# An antibody Fv against a FeoA-like domain

The binder covers a patch of a bacterial protein containing a ferrous iron transporter FeoA-like domain. On this surface, a loop displays proline and methionine side chains, with positively charged arginine and lysine residues nearby.

Target sequence: MSGYQNKKMRLSQLKVGSKGIVKEFTDLEMSIKLMEMGCLPGEEVKVERIAPMGDPIAINVAGYQLSLRMREASTIILL

Starting Fv: VH: QITLKESGPTLVKPTQTLTLTCTFSGFSPDIDIVRDSWIRQPPGKALEWLALIDWEDEKFNNPSLKSRLTVTKDTSKNQVVLTMTNMDPVDTATYYCARFKVDTKKSYWGQGTLVTVSS VL: DIQMTQSPSSLSTSVGDRVTITCRASQGIDSLLAWYQQKPGKAPKLLIYEASLLQSGVASRFSGSGSGTDFTFTISSLQPEDVATYFCQQTGGDGVTFGQGTKLEIK

All structures and binding changes described here are computational predictions, not experimental observations. Numbering is sequential along each chain, and binder residues are marked heavy or light. Each candidate makes one change to the parent sequence, the best design so far, and is compared with it.

## Candidate 1

Would swapping the parent sequence for the light L32Y variant improve binding?

Prediction: No, a large setback is expected. Light Leu32 in CDR-L1 rests against target Asp55, Pro56 and Arg69. With tyrosine, no reliable complex emerges, perhaps because the site fits leucine's shape closely.

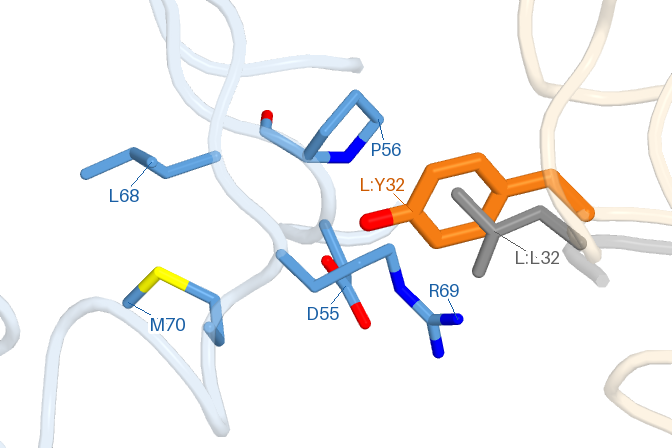
Light L32Y overlaid on the parent's pose near target Asp55, Pro56 and Arg69, with the old side chain gray, the new one orange and target residues blue. Each close-up shows one of several predicted models, with close polar atoms joined by dashes; the text goes by what most predictions agree on, which may be fewer bonds.

## Candidate 2

Is light D30F worth making?

Prediction: Probably not; binding is predicted to fall sharply. Light Asp30 in CDR-L1 lies against target Arg69 and forms a salt bridge with it. Phenylalanine has no charge to offer, which may be why the variant cannot be placed with confidence.

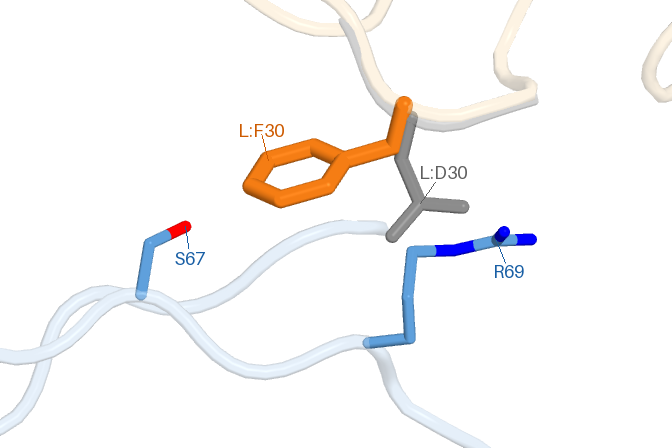
Light D30F overlaid on the parent's pose, beside target Ser67 and Arg69.

## Candidate 3

If you try heavy L52Y, what outcome do you anticipate?

Prediction: A steep decline in modelled binding. Heavy Leu52 in CDR-H2 contacts target Pro52, as do heavy Trp49 and Phe60. The variant has no dependable pose, suggesting that tyrosine crowds this nonpolar cluster.

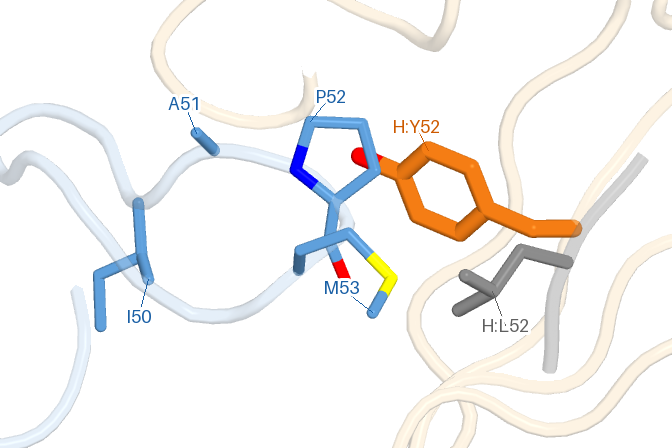
Heavy L52Y overlaid on the parent's pose, with target Ile50 through Met53.

## Candidate 4

Suppose light L32K is introduced. What happens to binding?

Prediction: It is expected to weaken greatly. Lysine might seem a partner for target Asp55, but it also replaces leucine's branched surface with a flexible, positive side chain near target Arg69. Lost packing or repulsion could explain why no convincing complex results.

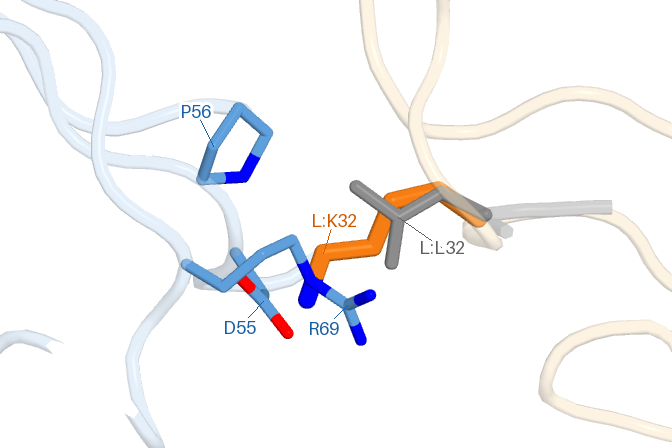
Light L32K overlaid on the parent's pose, with target Asp55, Pro56 and Arg69.

## Candidate 5

Would the light G93V variant improve on the parent sequence?

Prediction: No, a major setback is predicted. Light Gly93 in CDR-L3 only grazes target Ala51 and Pro52, yet valine leaves the binder's placement uncertain. Such slight contacts do not explain the loss; the loop may need glycine's small size or backbone freedom.

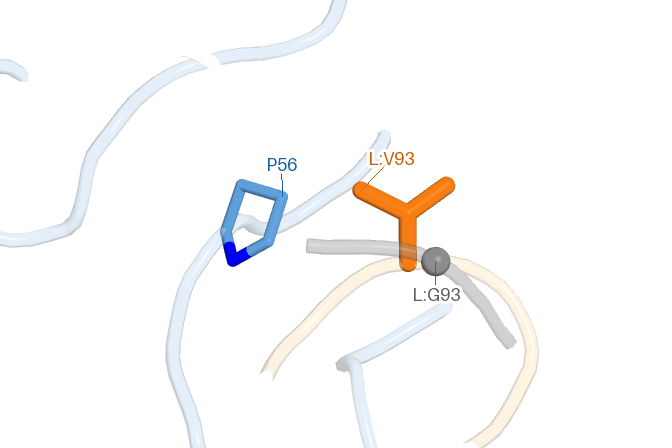
Light G93V overlaid on the parent's pose, near target Pro56.

## Candidate 6

You are considering light G92L. Is it worth it?

Prediction: Not for binding; essentially no change is expected. Light Gly92 in CDR-L3 scarcely reaches target Pro56, whereas leucine packs against it. The added contact apparently brings too little benefit, and the parent sequence keeps glycine.

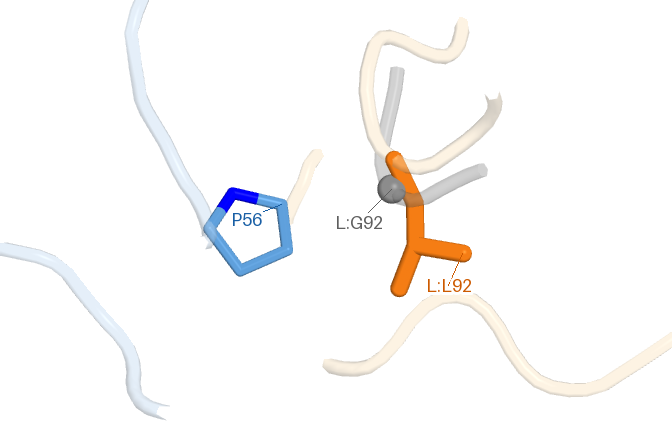
Light G92L beside target Pro56.

## Candidate 7

What outcome would you anticipate from light T91Y?

Prediction: A large decline in computed binding. Light Thr91 in CDR-L3 sits against target Met53, which also touches heavy Arg35 and Phe100. Tyrosine yields no trustworthy pose, plausibly because its ring is too bulky for this space between the chains.

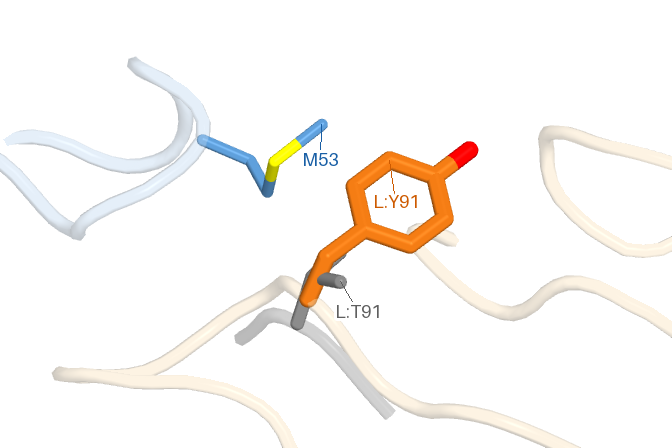
Light T91Y overlaid on the parent's pose, next to target Met53.

## Candidate 8

Suppose the binder carries heavy K101L. How does binding respond?

Prediction: It is predicted to improve. Neither lysine nor leucine at this CDR-H3 position touches the target consistently, so contacts do not explain the gain. Removing a positive charge may suit the basic target patch, or leucine may steady the loop bearing heavy Phe100. Heavy K101L joins the parent sequence.

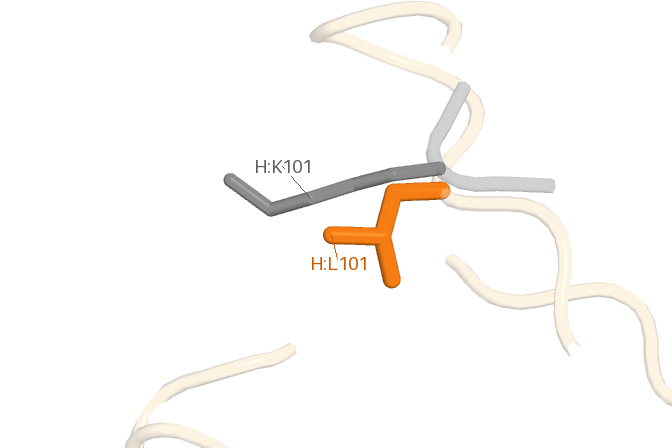
Heavy K101L, with no target residue close enough to be drawn.

## Candidate 9

Would replacing the parent sequence with its light L32I variant help?

Prediction: No, modelled binding suffers a large setback. Isoleucine matches leucine in size and nonpolar character but branches closer to the backbone. It gives no reliable complex, suggesting that the fit against target Asp55, Pro56 and Arg69 depends on precise shape.

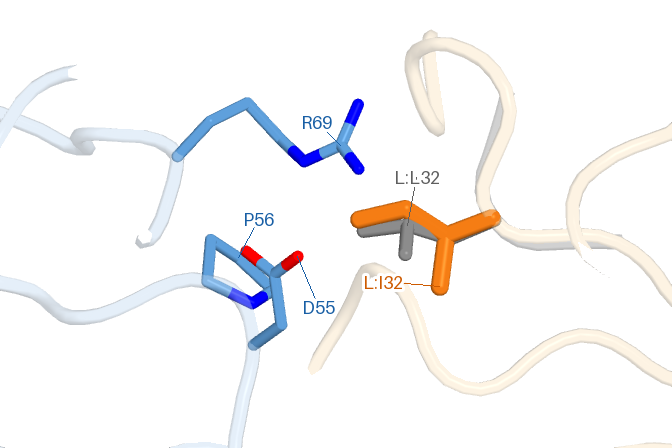
Light L32I overlaid on the parent's pose, with target Asp55, Pro56 and Arg69.

## Candidate 10

Is heavy R35I a worthwhile change?

Prediction: Probably not; a severe drop in binding is predicted. Heavy Arg35 in CDR-H1 donates a hydrogen bond to the backbone of target Pro52 and leans on target Met53. Isoleucine's shorter, nonpolar side chain cannot make that bond, a likely reason the pose becomes uncertain.

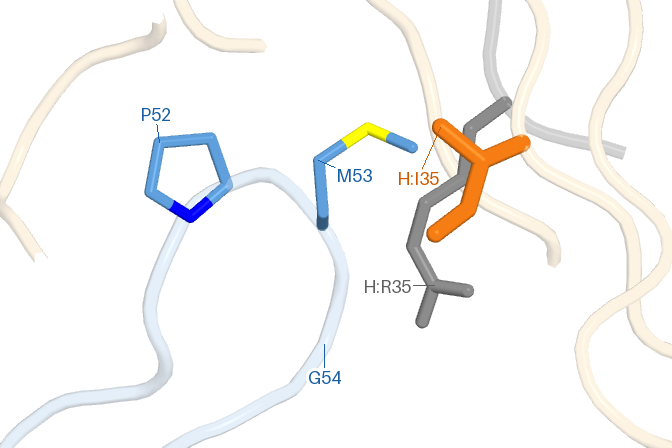
Heavy R35I with target Pro52, Met53 and Gly54.

## Candidate 11

If you try light L32Y with heavy Leu101 now in place, what do you anticipate?

Prediction: A steep decline in predicted binding, as before. Light Leu32 still meets target Asp55, Pro56 and Arg69 in the parent sequence, and tyrosine again gives no credible pose. The heavy-chain change does not appear to make this site more tolerant.

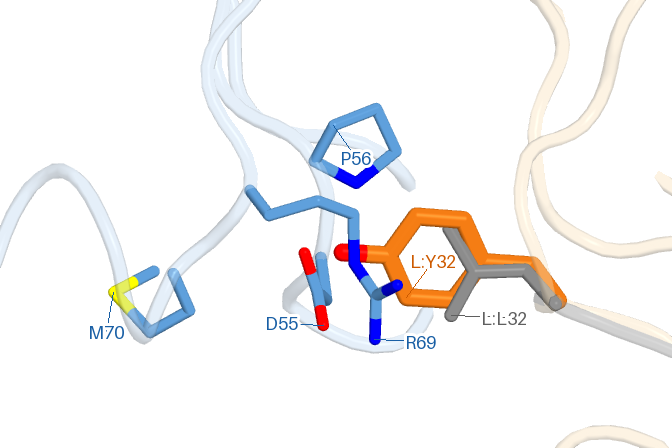
Light L32Y overlaid on the parent's pose, with target Asp55, Pro56, Arg69 and Met70.

## Candidate 12

Suppose light D94H is introduced. What becomes of binding?

Prediction: It is expected to weaken markedly. Light Asp94 in CDR-L3 forms a salt bridge with Arg49 on a target strand. Histidine, being mostly neutral, presumably loses that attraction, and the variant cannot be positioned reliably.

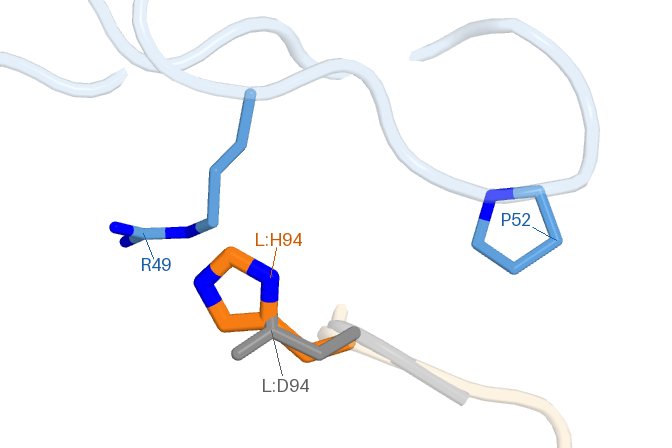
Light D94H overlaid on the parent's pose, near target Arg49 and Pro52.

## Candidate 13

Would swapping the parent sequence for the light G92F variant improve binding?

Prediction: Yes, an improvement is predicted. Light Gly92 only brushes target Asp55 and Pro56, while phenylalanine settles against target Pro56. Leucine reaches the same proline without a gain, so the benefit may come from the broad aromatic face, which often pairs well with a proline ring. Light G92F is carried forward.

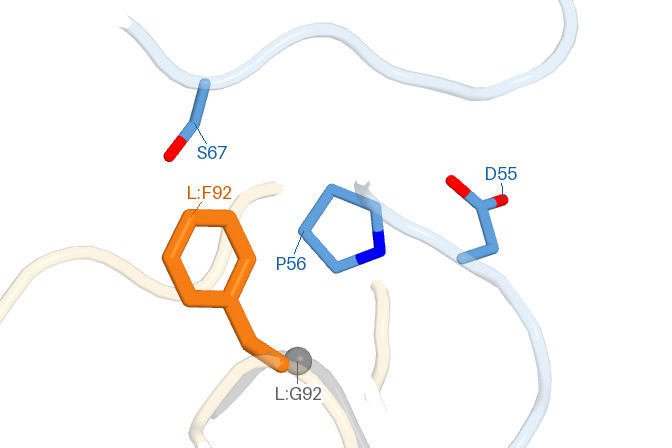
Light G92F with target Asp55, Pro56 and Ser67.

## Candidate 14

You are weighing light D30Y. Is it worth it?

Prediction: Probably not; binding is predicted to fall steeply. Tyrosine can form hydrogen bonds, but it cannot replace the salt bridge from light Asp30 to target Arg69. Like phenylalanine here, it gives no dependable complex. Lost charge is a plausible shared cause, though bulk may also matter.

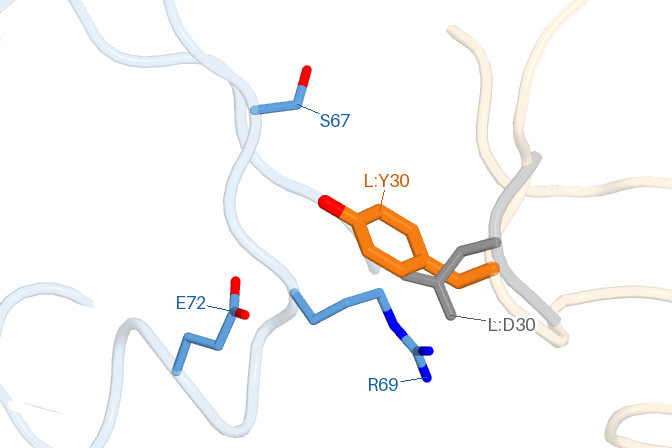
Light D30Y overlaid on the parent's pose, with target Ser67, Arg69 and Glu72.

## Candidate 15

If you try light V96I, what outcome do you expect?

Prediction: An improvement in modelled binding. Light Val96 in CDR-L3 hardly reaches target Pro52, whereas isoleucine, one carbon larger, packs against it. The extra carbon probably fills a small gap while preserving valine's branching. Light V96I is kept.

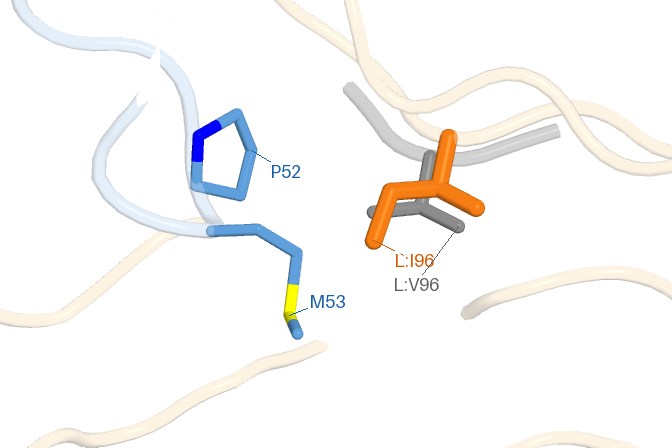
Light V96I beside target Pro52 and Met53.

## The resulting design

The best design combines heavy K101L, light G92F and light V96I.

Final Fv: VH: QITLKESGPTLVKPTQTLTLTCTFSGFSPDIDIVRDSWIRQPPGKALEWLALIDWEDEKFNNPSLKSRLTVTKDTSKNQVVLTMTNMDPVDTATYYCARFLVDTKKSYWGQGTLVTVSS VL: DIQMTQSPSSLSTSVGDRVTITCRASQGIDSLLAWYQQKPGKAPKLLIYEASLLQSGVASRFSGSGSGTDFTFTISSLQPEDVATYFCQQTFGDGITFGQGTKLEIK

Its predicted binding is far better than that of the starting Fv, though the interface is modelled with only moderate confidence. In this complex, light Phe92 also touches target Ser67, and light Asp30 pairs with target Arg71 as well as Arg69.

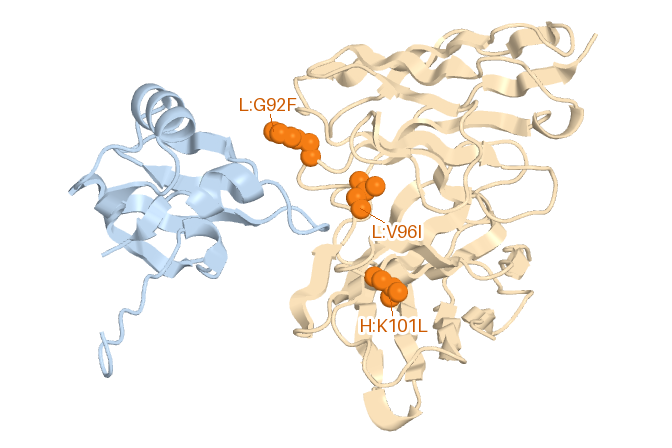
The whole final complex, with the target pale blue, the binder pale orange and the side chains that differ from the start as orange spheres.

## What this target wants from a binder

The predictions favor a close fit around the target loop from Pro52 to Pro56. Target Pro52 takes nonpolar partners: heavy Trp49, Leu52 and Phe60, plus light Ile96. Target Met53 lies against heavy Phe100, compact light Thr91 and heavy Arg35, which also hydrogen-bonds to the loop backbone. Near target Asp55 and Pro56, the preferred side chains are leucine at light position 32 and an aromatic ring at light position 92.

Around this core, the modelled interface matches basic target residues with acidic ones. Light Asp30 and Glu50 pair with target Arg69, aided by a hydrogen bond from light Ser31. Light Asp94 pairs with target Arg49, and heavy Glu56 with target Lys15. Of these binder residues, only the aspartates are tested by substitution. Away from direct contact, leucine is favored over lysine at heavy position 101.

The predictions argue against removing those aspartates or heavy Arg35, replacing light Leu32 even with isoleucine, or putting tyrosine at heavy position 52 or light position 91. Added bulk is favored only at certain loosely contacting sites, and valine in place of light Gly93 is best avoided.